User: The target is a Tetracyclin repressor-like C-terminal domain-containing protein from Cytophagia.

Target sequence: MEKEAKSPKAKTGAKKPQSADIRAKYKDHVLENGAAPSSFFLFAKSLKLKEEDLYEFYNSFESIEKGIWHDFVNSTIQAIESEKVYEEYSVREKLLAFYYTLIEELKRNRSYILWQMQAVKHPTTTPYFLKAFKSEFLSWANNLVIEGKDTDEIANRPFISDRYGEAMWVQTLFILNFWHKDESKGFEKTDAAIEKAVNLAFDLMGRGAVDSLLDLAKFIYQSKKEA

Starting nanobody, numbered sequentially along the chain: EVQLVESGGGTVQPGGSLRLSCEVSGTTSFIFRPGWDRQAPGKQRELVATISAVGTKHYADSVKGRFAISRDKDKNTVYLEMNNLKPEDTAVYYCDVREYDFGSGRFVRSWGQGTQVTVSS

A model of the two together, with the target as the first chain:
Amino acid sequence: MEKEAKSPKAKTGAKKPQSADIRAKYKDHVLENGAAPSSFFLFAKSLKLKEEDLYEFYNSFESIEKGIWHDFVNSTIQAIESEKVYEEYSVREKLLAFYYTLIEELKRNRSYILWQMQAVKHPTTTPYFLKAFKSEFLSWANNLVIEGKDTDEIANRPFISDRYGEAMWVQTLFILNFWHKDESKGFEKTDAAIEKAVNLAFDLMGRGAVDSLLDLAKFIYQSKKEA
Amino acid sequence: EVQLVESGGGTVQPGGSLRLSCEVSGTTSFIFRPGWDRQAPGKQRELVATISAVGTKHYADSVKGRFAISRDKDKNTVYLEMNNLKPEDTAVYYCDVREYDFGSGRFVRSWGQGTQVTVSS
Repeated sequence: MEKEAKSPKAKTGAKKPQSADIRAKYKDHVLENGAAPSSFFLFAKSLKLKEEDLYEFYNSFESIEKGIWHDFVNSTIQAIESEKVYEEYSVREKLLAFYYTLIEELKRNRSYILWQMQAVKHPTTTPYFLKAFKSEFLSWANNLVIEGKDTDEIANRPFISDRYGEAMWVQTLFILNFWHKDESKGFEKTDAAIEKAVNLAFDLMGRGAVDSLLDLAKFIYQSKKEA
Repeated sequence: EVQLVESGGGTVQPGGSLRLSCEVSGTTSFIFRPGWDRQAPGKQRELVATISAVGTKHYADSVKGRFAISRDKDKNTVYLEMNNLKPEDTAVYYCDVREYDFGSGRFVRSWGQGTQVTVSS
């Protein structure tokens, strides 16, 4: 019995990179050359892809960069939520878990991140490469705010507390900027900055003098409307 | 208190394989950065491999391609698969865990007692 079914295994070169392979190759190129690839065509060629095949994954180098940063935040959230003890954490502890886990992963990619952050001039605005990161973070952080209101860790302040996710985003930008400039041994100053920033955030979001001020403002507003 | 129990060491011929295990118990923390170090006689302790909370792996150049680190979160165990072993891999291998302790507000690093790996013909 003749085996004609074995004739062409010439399709072994048809295996295509996944999106993660493309992101890894992009990071390697940047680290080896100090810059993004000169063209999408040449980058696709380095992956042994046709340019049209690369466009099925990404439309630009900026979209690859957004994907790299989105992976940092998404993998961080998935990692902390997979830990057995996570569901027993307070919302403060969940936020600390997020920052320490994120920074640990960023440390492993520091050379790439230093290159990416060279062009950031305004640390309070969201760079383009963080837009998908920000969206994922806000979805997660807004759920933390809801949880914190349910546990009384966060004061329910109508119209204000719905914005706390955005405030946490500004804190996240602060921490990233602090870390990438941190020259301390083992990034010990960043560890302290995280703890202090999170403690301040929960001091402000918890019940206290802020609530008394808002109660007064609401009373004044309502008194004017009833006139 | 975190406790670390290494196992799987032994004596093998060059080109052989071993699998080291590190069972981690007593942790109440969420940040769990395990790794393996080694110390050969008369030499400084060196990093062999680490695995991050998100699963990112790092290896010393001397073991890259031959060793593989992994973590089983359900068993809270860290593995080091060592293949194509060479005489220069002879050392005491230590499991190394770093975690953030909410109670103390500090990072805590723990080591096991170590397990001997000997590669000889």

Advisor: All structures and outcomes here are computed predictions, and none has been checked by experiment.

User: What does I51Q, in the binder's CDR2, do?

Advisor: Predicted binding is far weaker, so the starting design remains the incumbent. I51 only grazes target R108, yet with glutamine the binder has no reliable placement. That slight contact does not explain the loss; the isoleucine may instead support the loop's shape.

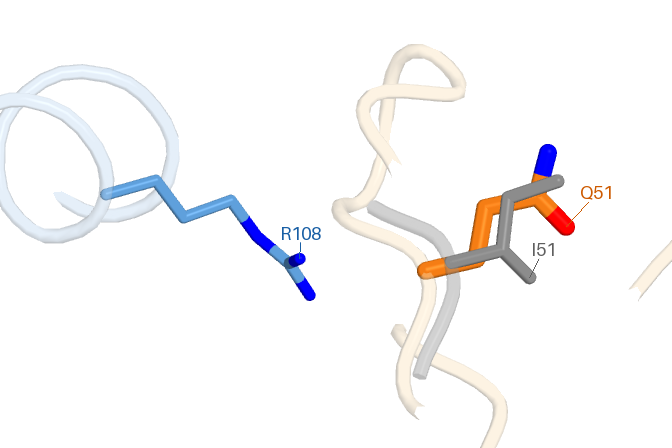
I51Q is overlaid on the earlier pose near target R108, with the old side chain gray, the new one orange and target residues blue. These views use one predicted model apiece and draw its polar contacts as dashes; the text goes by what most predictions agree on, which may be fewer bonds.

User: And S52G, next door?

Advisor: It scores about level with the incumbent and is not kept. S52 hydrogen-bonds to target E105 and rests against R108, whereas glycine just brushes target E104 and R108. Binder T50 also loses its hydrogen bond to target R108, so these polar contacts seem to add little overall.

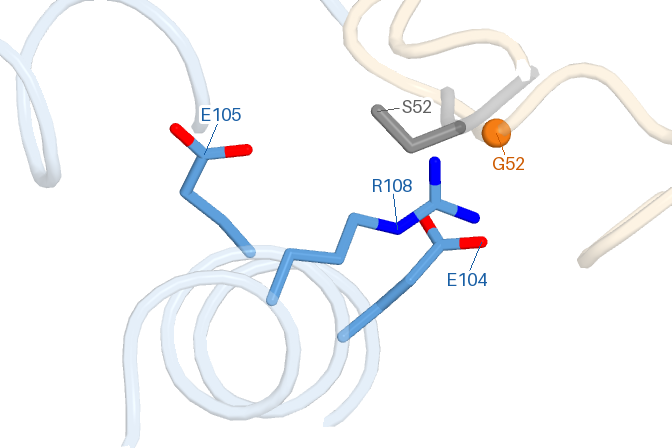
S52G is shown with target E104, E105 and R108.

User: How does I31L/F102Y/F107W, spanning CDR1 and CDR3, fare?

Advisor: The calculation strongly disfavors it, and it is dropped. In the incumbent, I31 has no stable contact, F102 lies against target Y89, E93 and L96, and F107 against target Y100 and D191. The candidate cannot be placed with confidence. The larger rings may fit poorly, but no single mutation can be blamed.

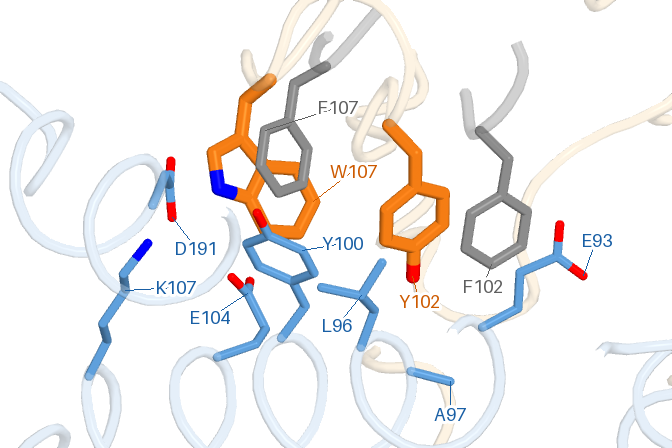
F102Y and F107W are overlaid on the earlier pose with target E93, L96, A97, Y100, E104, K107 and D191.

User: What about G105Y in CDR3?

Advisor: It scores below the incumbent, which stays. G105 makes only glancing contact with target E195, and the tyrosine candidate has no dependable pose. This particular side chain may be awkward for the loop, though the contacts do not show why.

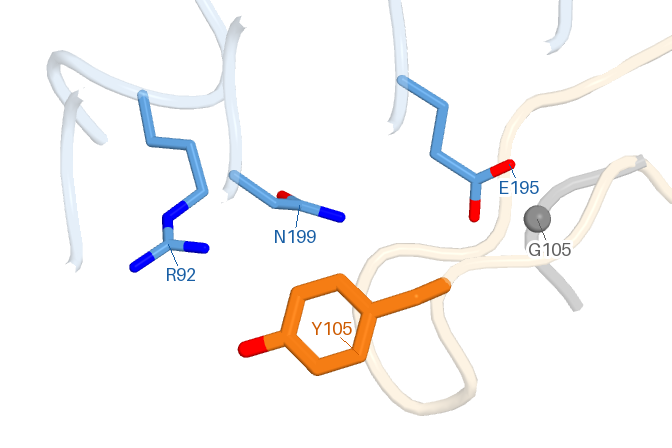
G105Y appears beside target R92, E195 and N199.

User: What happens with F30P/G105S/F107D, in CDR1 and CDR3?

Advisor: Predicted binding is much weaker, and nothing is carried forward. Binder F30 leans on target Y89 and makes a backbone hydrogen bond to it, G105 skims target E195, and F107 meets target Y100 and D191. No convincing pose remains after the mutations. Losing both aromatic rings is a plausible cause, as is proline's constraint on the backbone, but the effects cannot be separated.

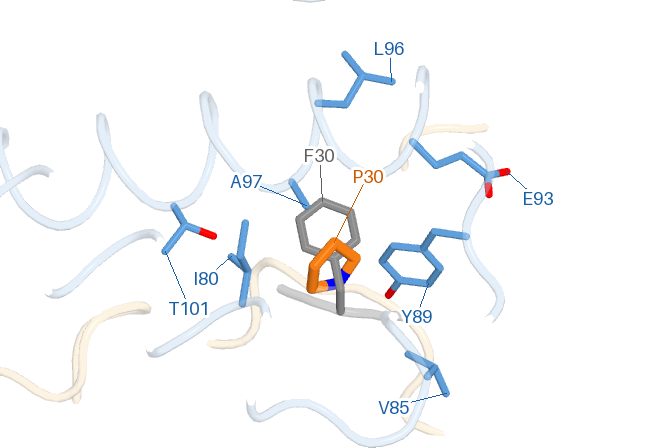
F30P is superposed on the earlier pose among target I80, V85, Y89, E93, L96, A97 and T101.

User: And T28V/F32L/G105H, in the same loops?

Advisor: This candidate is favored by the calculation and becomes the incumbent. Where T28 only brushes target V85 and Y89, V28 sits against E88. F32 has no steady partner, but L32 reaches the ring of target Y100, a suitable surface for a hydrophobic side chain. H105 trades glycine's faint contact with target E195 for packing against R92 and a backbone hydrogen bond to N199.

Elsewhere, the hydrogen bonds from binder F30 to target Y89 and from binder T50 to target R108 disappear, as does the close approach of like charges between binder R33 and target R108. Better packing may outweigh the lost bonds, but the credit belongs to the mutations jointly.

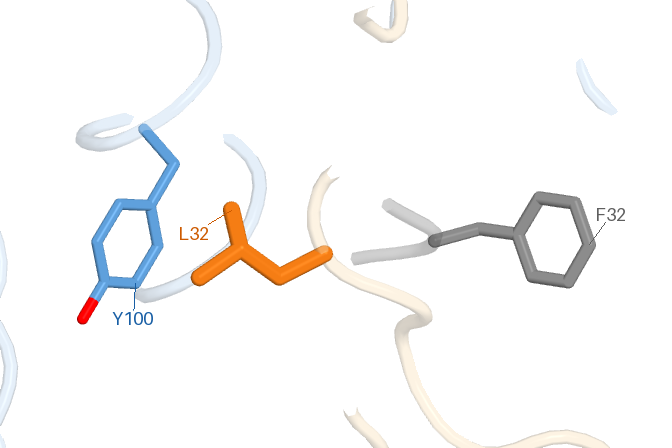
F32L is shown beside target Y100, with the old binder overlaid on the new pose.

User: What does F102Y do alone in this CDR3?

Advisor: Predicted binding is stronger, and the mutation is kept. F102 now lies against target S90, R92 and E93. Tyrosine preserves the packing with R92 and E93 and adds hydrogen bonds to S90 and E93, so its hydroxyl appears to suit this polar patch. Its earlier failure in combination may reflect the accompanying mutations or the different background.

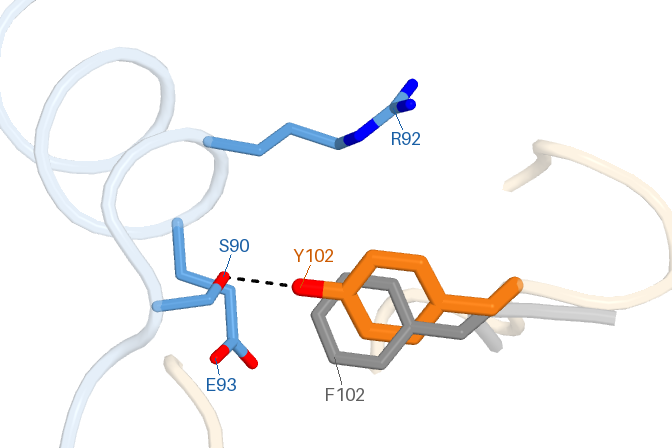
F102Y is drawn with target S90, R92 and E93.

User: How about F107P, further along CDR3?

Advisor: It scores far below the incumbent and is discarded. F107 covers target L96 and Y100 while its backbone hydrogen-bonds to target E195; with proline, the binder's position becomes uncertain. Proline lacks both an aromatic ring and a backbone NH, so packing and loop geometry could both suffer.

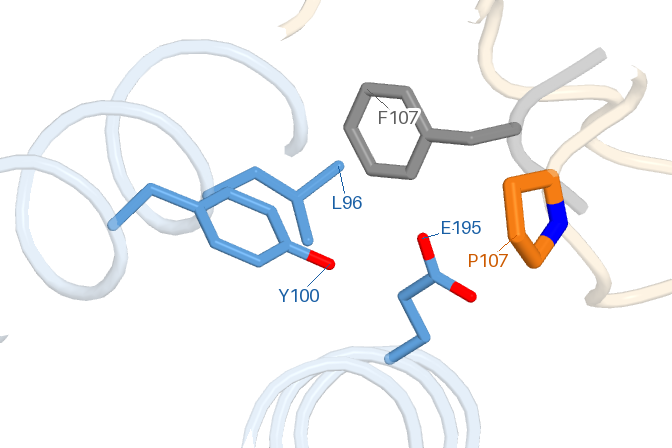
F107P is shown with target L96, Y100 and E195.

User: What comes of V28W in CDR1?

Advisor: The calculation heavily disfavors it, so valine stays. V28 nestles against target V85 and E88, while the tryptophan candidate yields no trustworthy pose. The indole may be too large for a site that accommodates threonine or valine.

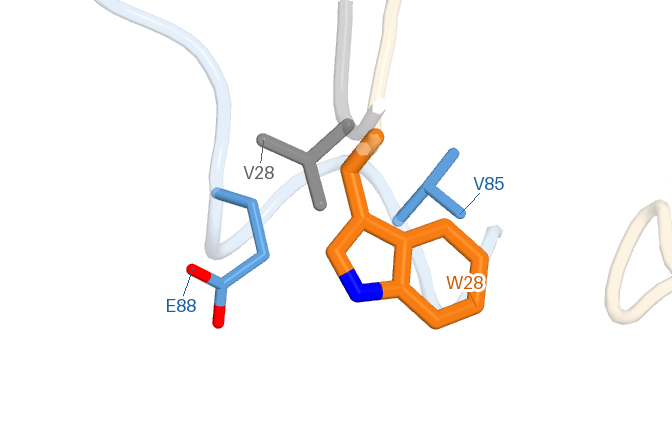
V28W appears next to target V85 and E88.

User: And L32W in the same loop?

Advisor: Predicted binding is far weaker, and leucine is retained. Its contact with target Y100 gives way to a complex that cannot be modelled confidently. Since the original phenylalanine makes no steady contact either, a smaller aliphatic side chain may fit here more readily than an aromatic one.

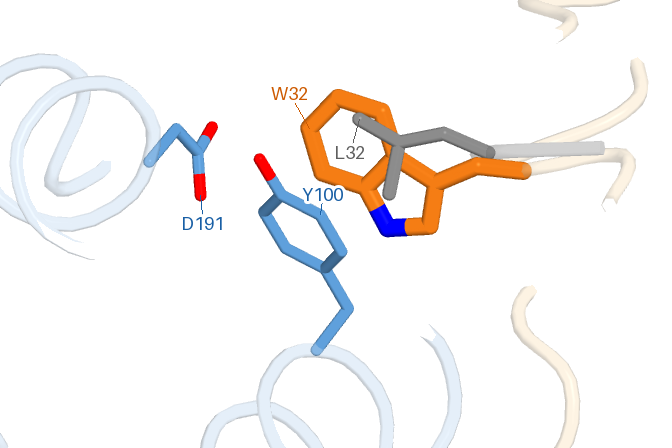
L32W is drawn with target Y100 and D191.

User: What is the result of S52K in CDR2?

Advisor: The candidate scores far below the incumbent and is set aside. S52 now rests against target E104. Lysine could in principle pair with that glutamate, but no reliable pose emerges. Given that glycine is tolerated in the starting design, the trouble may be lysine's length, or its charge near target K107.

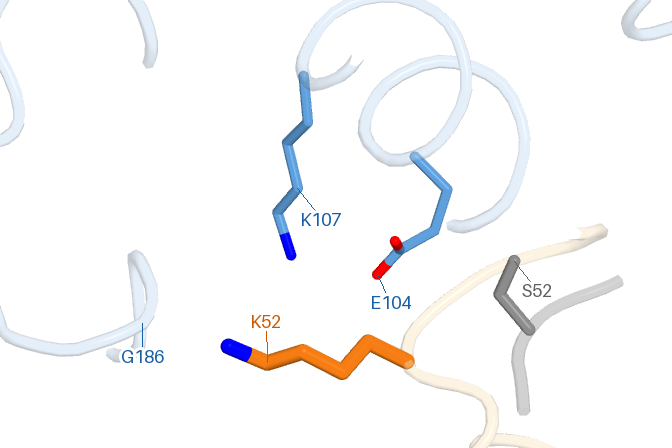
S52K is overlaid on the earlier pose with target E104, K107 and G186.

User: How does F30Y in CDR1 turn out?

Advisor: It is strongly disfavored by the calculation, and F30 stays. The phenylalanine sits among target Y89, A97 and Y100, with a backbone hydrogen bond to E93, whereas tyrosine leaves the binder without a clear placement. This largely hydrophobic site probably accommodates an extra hydroxyl poorly, unlike the polar patch around binder position 102.

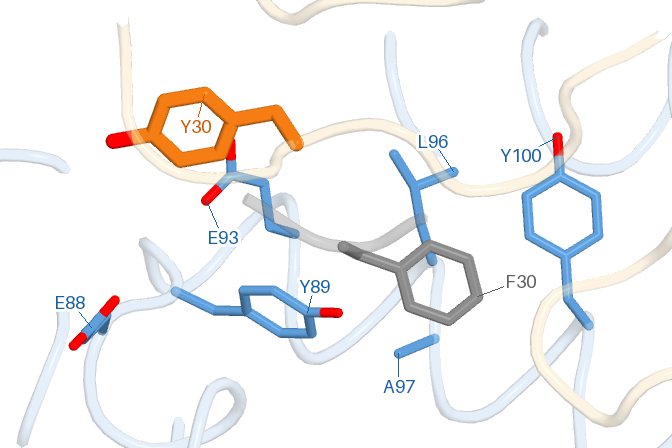
F30Y is shown among target E88, Y89, E93, L96, A97 and Y100.

User: What about H105L in CDR3?

Advisor: It scores above the incumbent and takes its place. Both residues make a backbone hydrogen bond to target N199. In CDR1, S29 switches from hydrogen bonding with target E93 to packing against it, and F30 loses its backbone hydrogen bond to the same glutamate. These changes do not readily explain the gain.

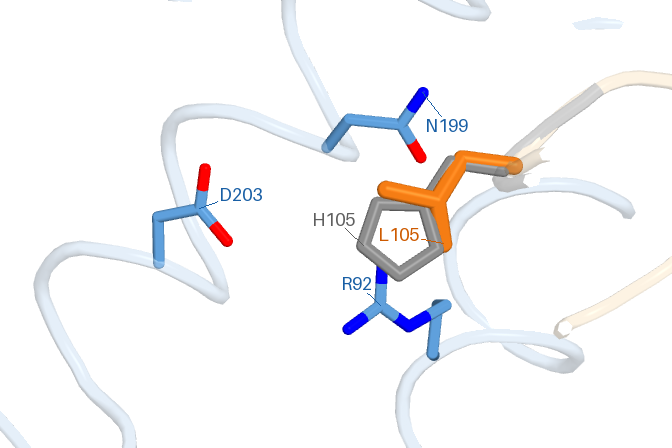
H105L appears with target R92, N199 and D203.

User: Does T56Y in CDR2 change anything?

Advisor: Predicted binding is essentially unchanged, so the incumbent stands. T56 only skims target E104 and R108, while tyrosine lies against both and against K107. Binder R33 gains packing with target E104, but binder A53 loses it with target T101. The changes may offset one another, or extra contact with these flexible charged side chains may be worth little.

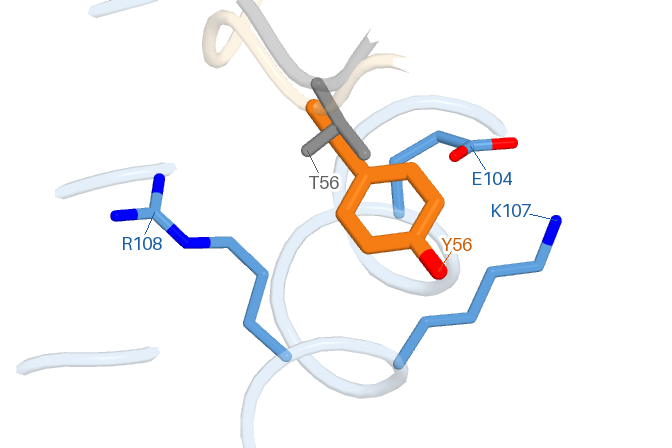
T56Y is drawn beside target E104, K107 and R108.

User: How does V28A/F30L/Y102H, across CDR1 and CDR3, compare?

Advisor: It scores far lower than the incumbent and is not adopted. V28's packing against target E88 dwindles to alanine's faint contact with V85 and E88. L30 still meets target Y89 and gains packing and a backbone hydrogen bond at E93, but gives up F30's contacts with target A97 and Y100. H102 hardly reaches target E93, losing tyrosine's hydrogen bonds and packing.

Binder S29 and A53 also come away from target E93 and T101, respectively, and binder Y100 loses its hydrogen bond to target R92. Shrinking these side chains together seems to loosen the interface, though each one's share is unknown.

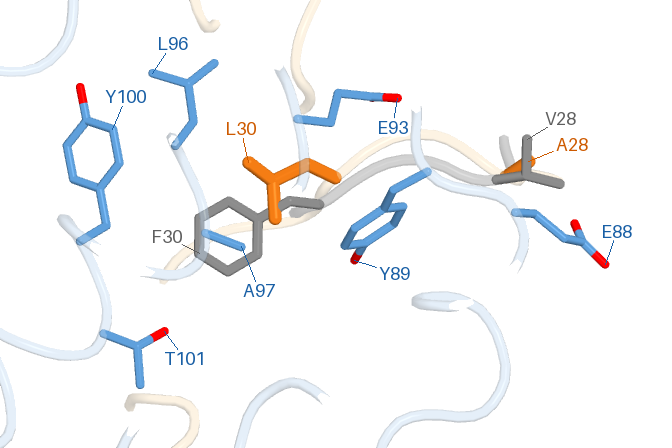
F30L and V28A are shown with target E88, Y89, E93, L96, A97, Y100 and T101.

User: What does V54S do in CDR2?

Advisor: Predicted binding is much weaker, so valine remains. V54 presses against target E104 and R108 and makes a backbone hydrogen bond to R108; the serine candidate has no well-defined pose. Valine probably covers the hydrocarbon portions of those charged side chains in a way that small, polar serine cannot.

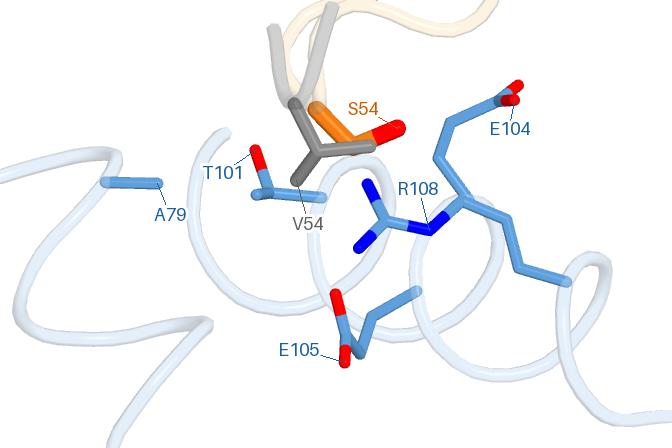
V54S is superposed on the earlier pose with target A79, T101, E104, E105 and R108.

User: And F30Y/Y102F/L105H, in CDR1 and CDR3?

Advisor: The calculation disfavors it by a wide margin, and the incumbent holds. Y30 keeps contact with target A97 and Y100 and hydrogen-bonds to target T101, including its backbone, but leaves Y89. F102 lies against target Y89, E93 and L96 without tyrosine's hydrogen bonds to S90 and E93. H105 loses the backbone hydrogen bond to target N199, only brushing it and E195.

Binder V28 and S29 gain contact with target Y89, binder L32 shifts from target Y100 to E104, and binder S29 and A53 lose their packing with target E93 and T101. The result fits the single mutations, since this candidate reverses two favored changes and adds a disfavored one. New hydrogen bonds apparently do not compensate.

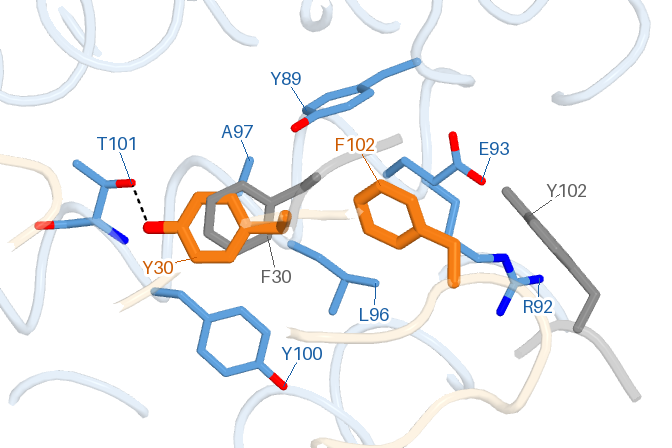
F30Y and Y102F appear with target Y89, R92, E93, L96, A97, Y100 and T101.

User: Which design is best overall?

Advisor: The incumbent, carrying T28V/F32L/F102Y/G105L. Its predicted binding is far stronger than the starting design's, and its interface is modelled with moderate confidence.

Final sequence: EVQLVESGGGTVQPGGSLRLSCEVSGTVSFILRPGWDRQAPGKQRELVATISAVGTKHYADSVKGRFAISRDKDKNTVYLEMNNLKPEDTAVYYCDVREYDYGSLRFVRSWGQGTQVTVSS

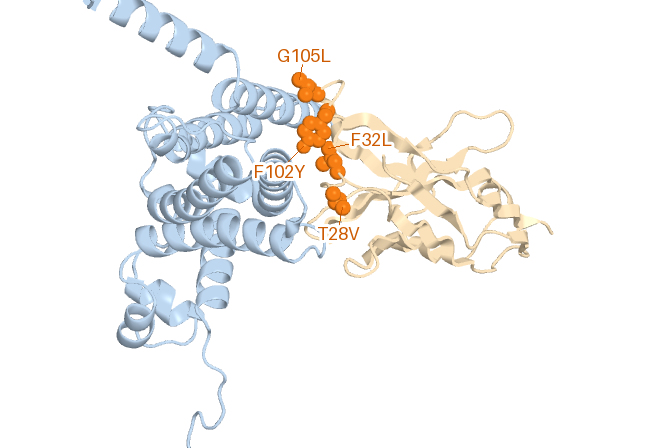
The whole final complex is shown with the target pale blue, the binder pale orange and the side chains that differ from the start as orange spheres.

User: What does this target want from a binder?

Advisor: The predictions favor hydrophobic packing around target Y89, L96, A97 and Y100, supplied by phenylalanines at binder positions 30 and 107 and leucine at 32. Beside that patch they favor tyrosine at 102, which hydrogen-bonds to target S90 and E93. Compact valines suit binder positions 28 and 54. At 105, leucine is preferred to histidine, although the contact with target N199 runs through the backbone.

Binder Y100 hydrogen-bonds to target R92 and N199, and salt bridges join binder R33 to target E104 and D191 and binder R71 to target E83, but no candidate tests their importance.

The calculation argues against tryptophan at binder positions 28 or 32, tyrosine at 30, proline at 107, lysine at 52, and the polar replacements I51Q and V54S. G105Y is also disfavored in the starting design, while S52G and T56Y bring no clear benefit. Overall, the predictions favor keeping the central aromatic rings, surrounding them with modestly sized hydrophobic side chains, and placing hydroxyls at the polar rim.